# Fitting a nanobody to the helical face of a PLU-1-like domain

A phenylalanine on a helix is the most distinctive residue of this site on the target, a PLU-1-like domain protein from Leptospiraceae. Its ring forms a hydrophobic patch with a nearby isoleucine, bordered by charged side chains.

Target sequence: MELPELETYFQTLTDLTDAIAVVNSPYESDFDFDIRQLEQYFADITSRPWETSDRDYFNLFSSHFTFHTKIVEEIIHEARRVLMPERRTYVKRLVAYHKHAEEWFAELQKKRRQFSQKDMVTA

Starting nanobody: QVQLQESGGGLVQPGGSLRLSCAASGSISSFLVMGWYRQAPGKQRELVAAISSRGDTFYADSVKGRFTISRDNAKNTVYLQMNSLKPEDTAVYYCTALSLREVRRYWGQGTQVTVSS

Predicted starting complex, target first:
């Protein structure tokens, strides 16, 4: 399976960030689709063998995702500070997403450590 | 009504530098994220750099090490220092800002950056 184009992945994260950040009404946002797409990207990345030539790809992927999760943390903090009863379900969904995102990232970092160990042993 | 005003674009030789600025005007707003996208003719708009209100940064791989994003939260202004410019940096650069309180993303009108000998 080919790696996703970085631009497509970054656009997906940008769209998800915008959907999360600008939904301020009681109407349900359809960001569940973007979350499922992101979950699939993580599964694809973590299920395939990594090659030395992929190092820069995965470093940039990880950097962008770290920025995204920090933005999600800021959104959660602000949403909790400004009490809006109509947004309680939204905030719960966002907290659940953030927990899943941290789990996905932990799996990625585990694979990065394993890849670095194998890279050091062989030429 | 919030408006974003870019400045600092122009024509520059390869290897040169430019500093873009983008100031938000209008009602008092705090922005979660400010940043820069660019679009070259016939290409998709791409995220160049972004900075959060807490100072966390992101850079596209093509500009990392050459571009530096910064912001002044008191002035609602974001800056992009562009060094070691290359012809492939030629594009319209758009300022963007994301507001939670107003529930929207704002875009500037764009400023042209042209890198040509």
């Amino acid at each position: 399976m080919e790696l996703p184009e970085l631009e497509t992945y970054f656009q997906t994260l940008t769209d998800l960030t915008d959907a999360i950040a600008v939904v301020n009404s009681p109407y349900e946002s359809d960001f569940d689709f973007d979350i499922r797409q992101l979950e699939q990207y993580f599964a694809d990345i973590t299920s395939r063998p990594w090659e030395t030539s992929d190092r820069d790809y995965f470093n940039l992927f990880s950097s962008h995702f770290t920025f995204h999760t920090k933005i999600v943390e800021e959104i959660i903090h602000e949403a909790r500070r400004v009490l809006m009863p109509e947004r309680r379900t939204y905030v719960k969904r966002l907290v659940a997403y953030h927990k899943h995102a941290e789990e996905w990232f932990a799996e990625l970092q585990k694979k990065r450590r394993q890849f670095s160990q194998k890279d050091m042993v062989t030429a | 009504q919030v408006q974003l005003q870019e400045s600092g674009g122009g024509l520059v030789q390869p290897g040169g530098s430019l500093r873009l600025s983008c100031a938000a005007s209008g009602s008092i707003s705090s922005f979660l994220v400010m940043g820069w996208y660019r679009q070259a003719p016939g290409k998709q708009r791409e995220l160049v750099a972004a900075i959060s209100s807490r100072g966390d940064t992101f850079y596209a791989d093509s500009v990392k090490g050459r571009f530096t994003i910064s912001r002044d939260n008191a002035k609602n202004t974001v800056y992009l220092q562009m060094n070691s410019l290359k012809p492939e940096d030629t594009a319209v650069y758009y300022c963007t800002a994301l507001s939670l309180r107003e529930v929207r993303r704002y875009w500037g009108q764009g400023t042209q950056v042209t890198v040509s000998s």

All structures and outcomes here are predictions, with no measured affinities behind them.

At the start, binder A50 and F58 rest on that phenylalanine, target F67, while binder L32 and V33 cover target I71. In CDR2, S52 and S53 hydrogen-bond to target E74, and D56 pairs with target K70. CDR3 lies across target A21, V22 and V23, and its R105 forms a salt bridge with target D18. Each design is made from, and compared with, the best so far, called the template.

## Design 1

S53->E + D56->S + L98->G + R105->I is predicted to weaken binding. No reliable pose emerges, so only the old contacts can guide an explanation. The edits remove the salt-bridge partners of target K70 and D18 and the leucine on target A21. They also put an acid where serine bonded to target E74, which may add repulsion.

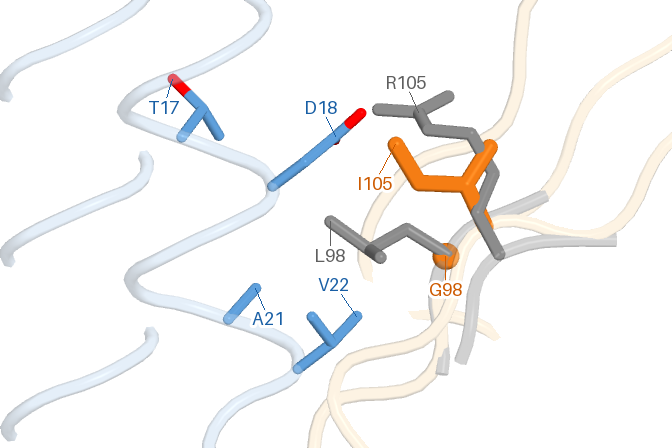
R105->I and L98->G laid onto the earlier pose, with old side chains gray, new ones orange, and target T17, D18, A21 and V22 blue. The close-ups each come from a single predicted structure, whose polar contacts are dashed; the text follows the consensus of the predictions, so the two can differ.

## Design 2

D56->E + L98->G + L100->F + R101->D gives a poorer predicted binder, whose placement is uncertain. Position 56 keeps its charge, and binder R101 has no steady contact to lose. Likelier causes are stripping the leucine from target A21, or putting a rigid ring where binder L100 fits against target A21, I75 and E78.

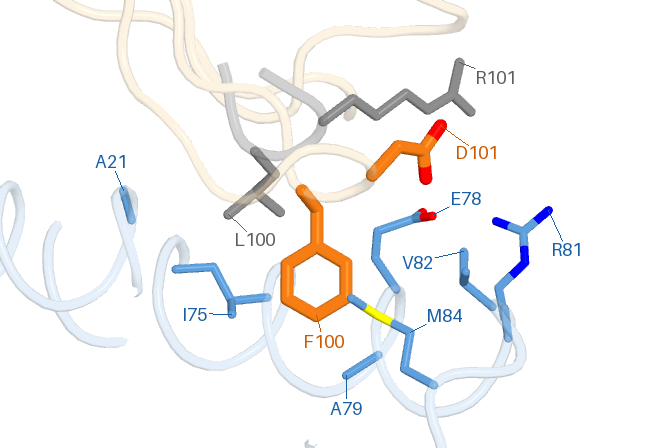
L100->F and R101->D, with target residues including A21, I75 and E78.

## Design 3

I51->P + F58->Y is predicted to diminish binding, and the complex cannot be modelled with confidence. Binder I51 only grazes target F67, but proline removes a backbone hydrogen-bond donor and could distort CDR2. Tyrosine adds a hydroxyl to the ring lying on target H64 and F67, a possible cost if it is buried without a partner.

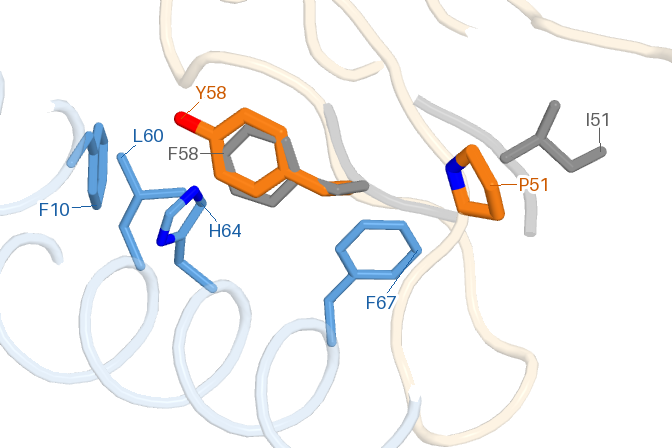
F58->Y and I51->P laid onto the earlier pose, with target F10, L60, H64 and F67.

## Design 4

With V33->L + L100->Y, the nanobody is expected to be a weaker binder. Both edits enlarge side chains already in contact: binder V33 with target I71, and binder L100 with target A21, I75 and E78. Crowding is plausible, though there is no dependable pose to confirm it.

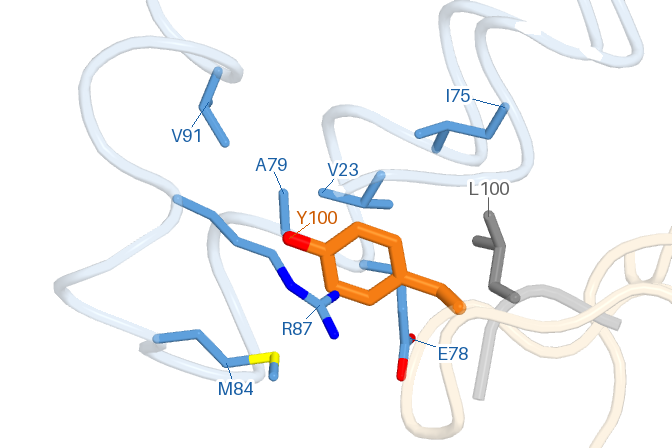
L100->Y, with target residues including V23, I75 and E78.

## Design 5

S53->G + R54->L + T57->S + V103->K is predicted to strengthen binding and becomes the template. Glycine gives up the hydrogen bond to target E74, leucine takes over arginine's packing there, and serine brushes target F67 as threonine did.

Binder K103 keeps target V22 and trades target V23 for N24, but approaches the like-charged target R87. Lysine may suit this partly polar loop, since its carbon chain can pack while its tip stays solvated. The contacts alone do not show which edit helps.

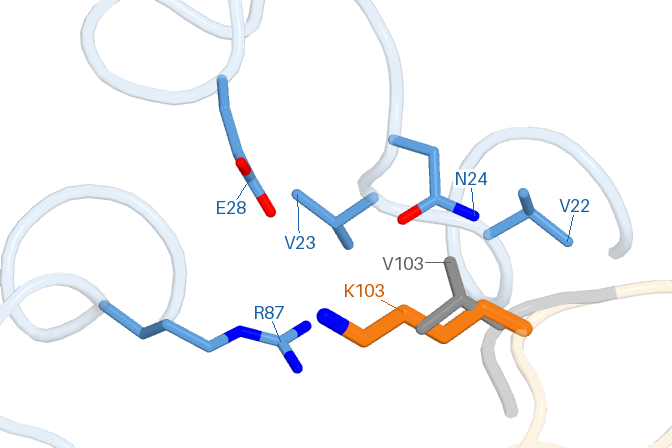
V103->K, with target V22, V23, N24, E28 and R87.

## Design 6

V33->T + G53->I + F58->T + L100->F makes a far poorer predicted binder, with no trustworthy pose. In the template, binder V33 and F58 both touch target F67, so the threonines probably weaken its hydrophobic cover. Added bulk beside target E74 and I75 could contribute too.

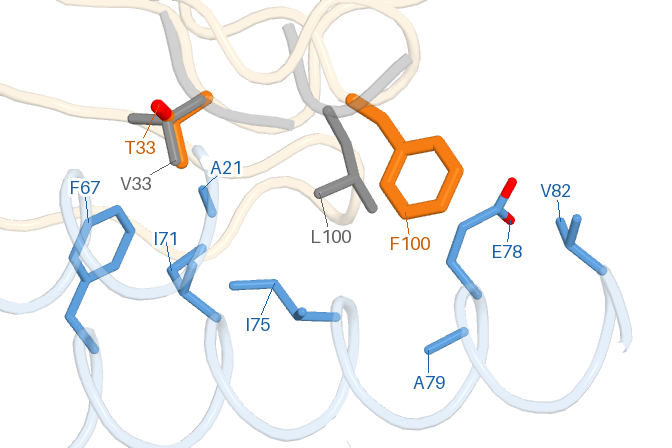
L100->F and V33->T laid onto the earlier pose, with target residues including A21, F67, I71 and I75.

## Design 7

S57->T + L98->F is predicted to weaken binding greatly, leaving the docking unresolved. Threonine restores the starting residue at the fringe of target F67. Phenylalanine is the larger chemical change and may not fit where leucine meets target A21, but the effects cannot be separated here.

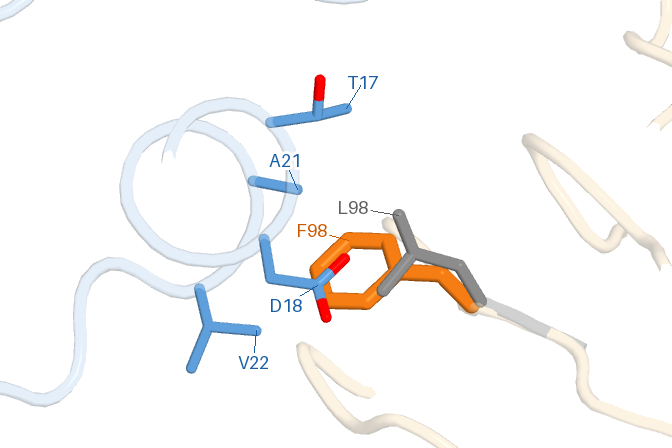
L98->F laid onto the earlier pose, with target T17, D18, A21 and V22.

## Design 8

The V33->W + L54->N + S57->Y + K103->W design is expected to be a much weaker binder. Its new contacts cannot be read reliably. Large rings replace a valine on target F67 and I71, a serine beside F67 and a flexible lysine on target V22, which suggests crowding. Asparagine also replaces the leucine against target E74.

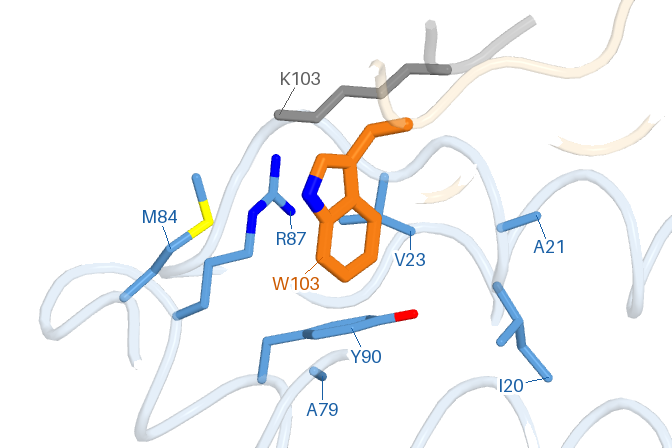
K103->W, with target residues including A21, V23 and R87.

## Design 9

S52->R + R105->H is predicted to diminish binding sharply, and no convincing pose is found. Arginine could attract target E74, but is probably too long to reproduce serine's close hydrogen bond. Histidine, short and mostly neutral, is an unlikely substitute in the salt bridge to target D18.

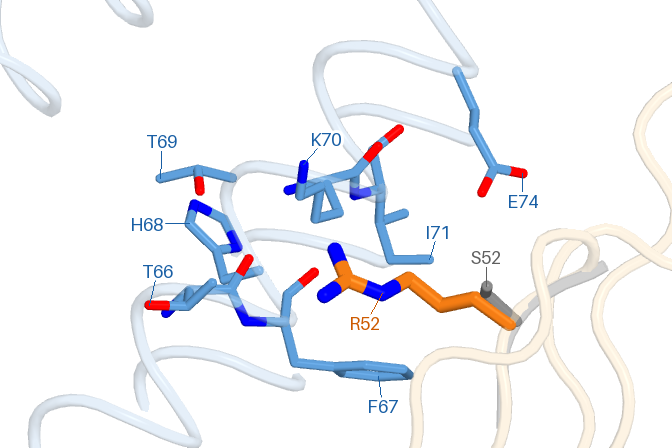
S52->R laid onto the earlier pose, with target residues including F67, K70, I71 and E74.

## Design 10

A50->V + Y59->H yields a better predicted binder, and both edits carry forward. Valine keeps alanine's contact with target F67 and may fill the space beside the ring more fully. Histidine lightly touches target L60, where tyrosine had no stable contact. Either could account for the gain, which comes despite binder S52 losing its hydrogen bond to target E74.

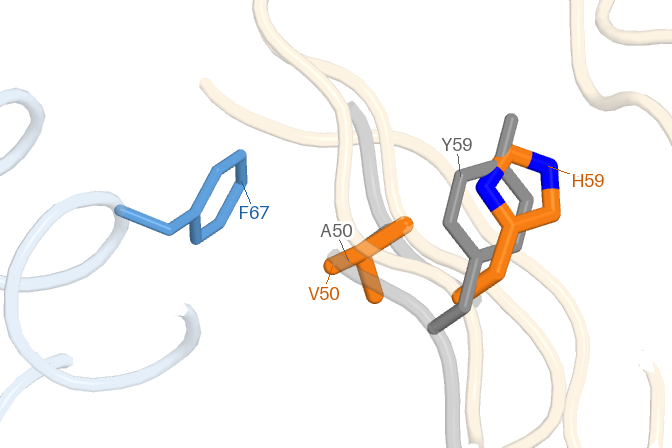
A50->V and Y59->H, with target F67.

## Design 11

On its own, S57->T is predicted to weaken binding. Both residues only skim target F67, so the contacts do not explain the difference. Threonine's branched side chain may subtly alter the shape of CDR2.

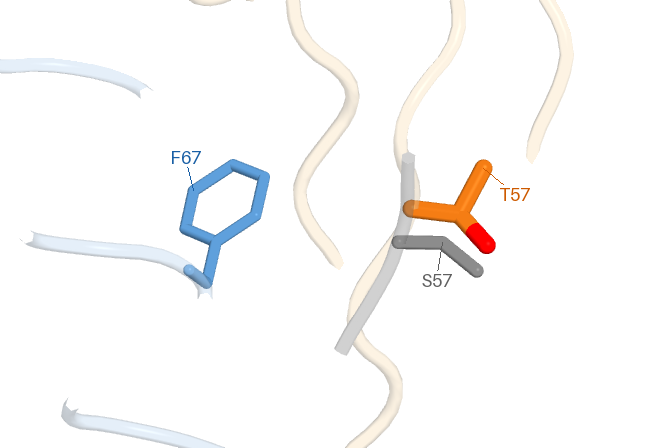
S57->T, with target F67.

## Design 12

The single edit R105->Y produces a far poorer predicted binder that cannot be confidently placed on the target. Tyrosine has no positive charge to offer target D18. With nothing else changed, this points to arginine's salt bridge as an important anchor, consistent with the isoleucine and histidine variants in designs 1 and 9.

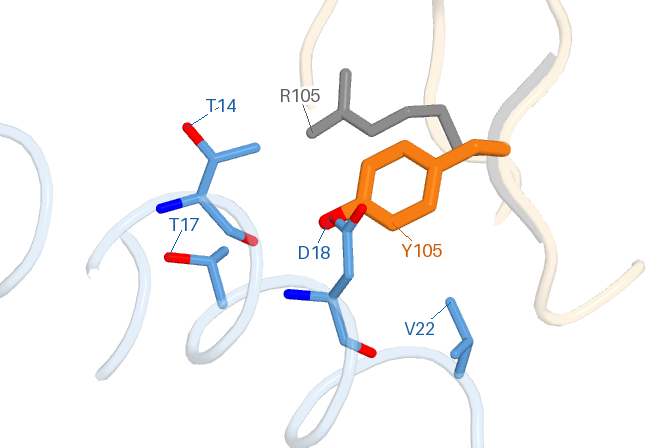
R105->Y laid onto the earlier pose, with target T14, T17, D18 and V22.

## Design 13

L54->F + L98->F is predicted to diminish binding greatly, and the pose shifts. Binder position 54 now reaches target E73 and H77 as well as E74, while position 98 leaves target A21 for T17 and I71. The rings may gain these neighbors by pushing the nanobody out of a better fit.

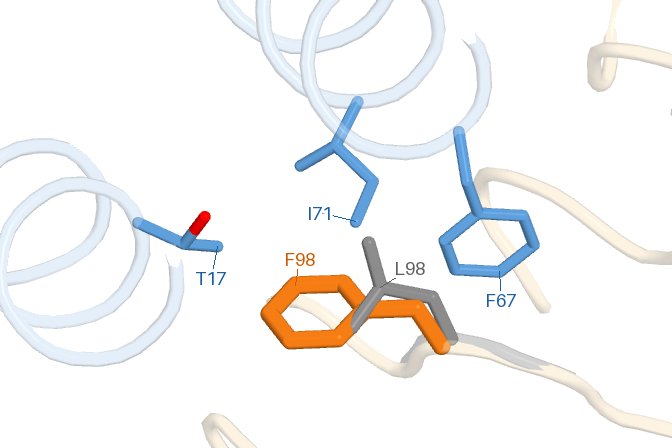
L98->F, with the old binder laid onto the new pose beside target T17, F67 and I71.

## Design 14

G53->S + L54->K is predicted to boost binding, making this the new template. Serine restores the hydrogen bond to target E74 that glycine lacked. Lysine lies against E74 as leucine did, and its charge may suit that acid even though no salt bridge appears. Elsewhere, binder L47 gains a backbone hydrogen bond to target E7.

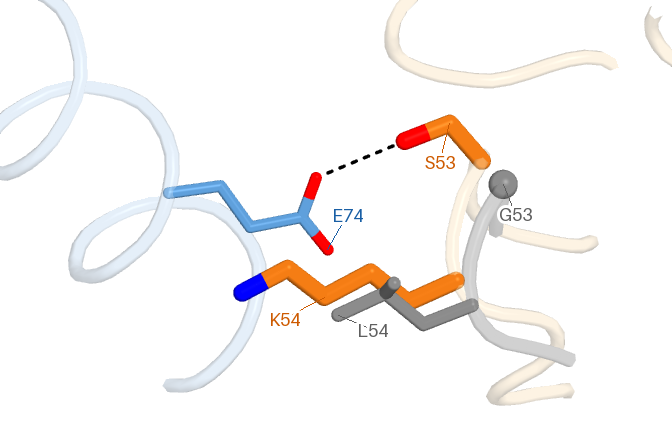
L54->K and G53->S, with target E74.

## Design 15

With F58->L alone, the nanobody is expected to be a stronger binder, and the edit is kept. Leucine retains target S63, H64 and F67 but lets go of target F10 and L60. The bond from binder L47 to target E7 disappears, as does the close approach of binder E46 to that same acid. A better fit on the helix or reduced repulsion could outweigh the lost contacts.

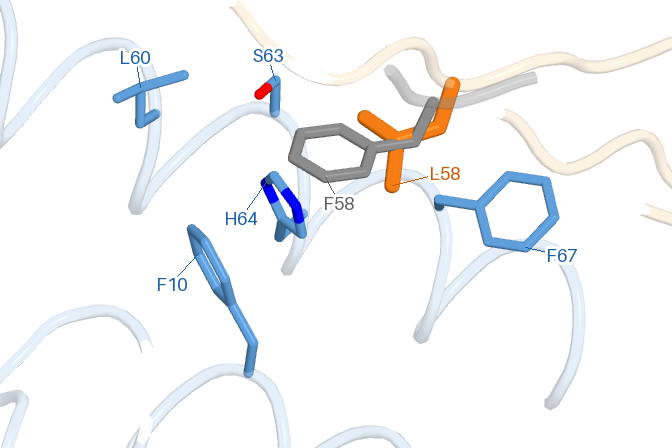
F58->L, with target F10, L60, S63, H64 and F67.

## Design 16

V33->I + L58->M is a poorer predicted binder. Isoleucine touches target F67 and I71 just as valine does, adding bulk without a new partner. Methionine keeps target H64 and F67 but loses S63, and its flexible chain may pack less snugly. Either edit could be responsible.

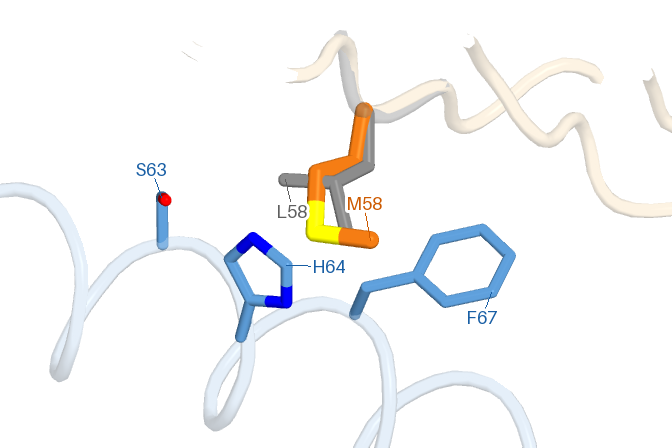
L58->M, with target S63, H64 and F67.

## Design 17

K103->L is predicted to weaken binding by a wide margin. Leucine still rests on target V22 and removes the like-charge pairing with target R87, so the contacts do not explain the loss. Perhaps this position prefers a solvated tip, which valine, tryptophan and leucine cannot offer as lysine does.

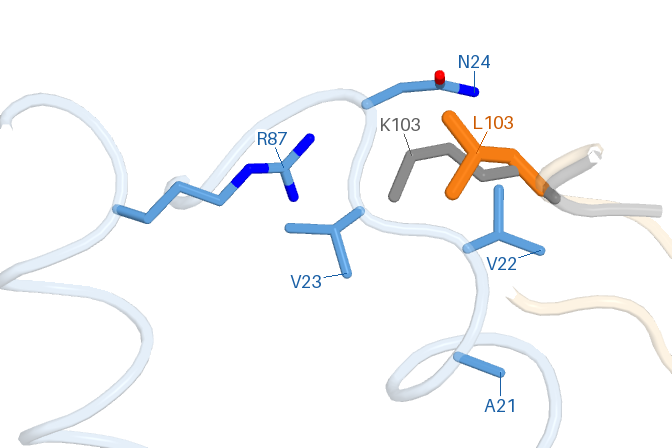
K103->L, with target A21, V22, V23, N24 and R87.

## What this target wants from a binder

Design 15 is the best overall, a far better predicted binder than the start, with a confidently modelled interface. Its net changes are A50->V + R54->K + T57->S + F58->L + Y59->H + V103->K.

Final sequence: QVQLQESGGGLVQPGGSLRLSCAASGSISSFLVMGWYRQAPGKQRELVAVISSKGDSLHADSVKGRFTISRDNAKNTVYLQMNSLKPEDTAVYYCTALSLREKRRYWGQGTQVTVSS

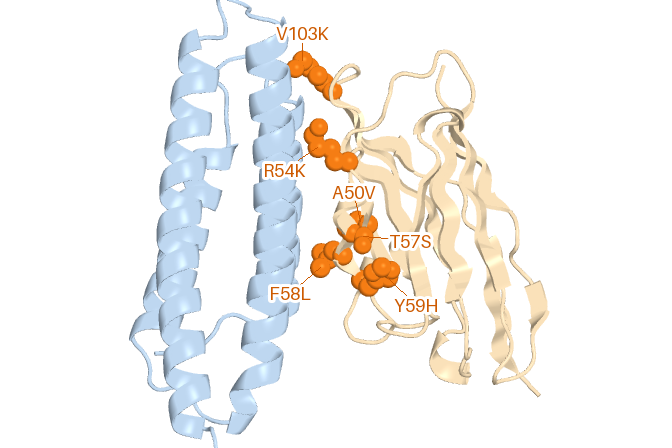
The final complex, with the target pale blue, the binder pale orange and side chains that differ from the start as orange spheres.

The predictions favor modest aliphatic side chains on the hydrophobic patches. Binder L32, V33, V50 and L58 surround target F67 and I71, and binder L98 and L100 cover target A21.

Around them, the predictions favor polar partners: binder S52, S53 and K54 at target E74, binder D56 at target K70, and binder R105 at target D18. Single edits give the clearest support to binder R105 and K103, followed by S57 and L58. The other preferences rest on combined edits or modelled contacts.

They argue against removing the positive charge at binder positions 103 and 105. More tentatively, they argue against enlarging position 33 or placing aromatic rings at 98 and 100, changes that appear only in poorer predicted binders but always alongside other edits.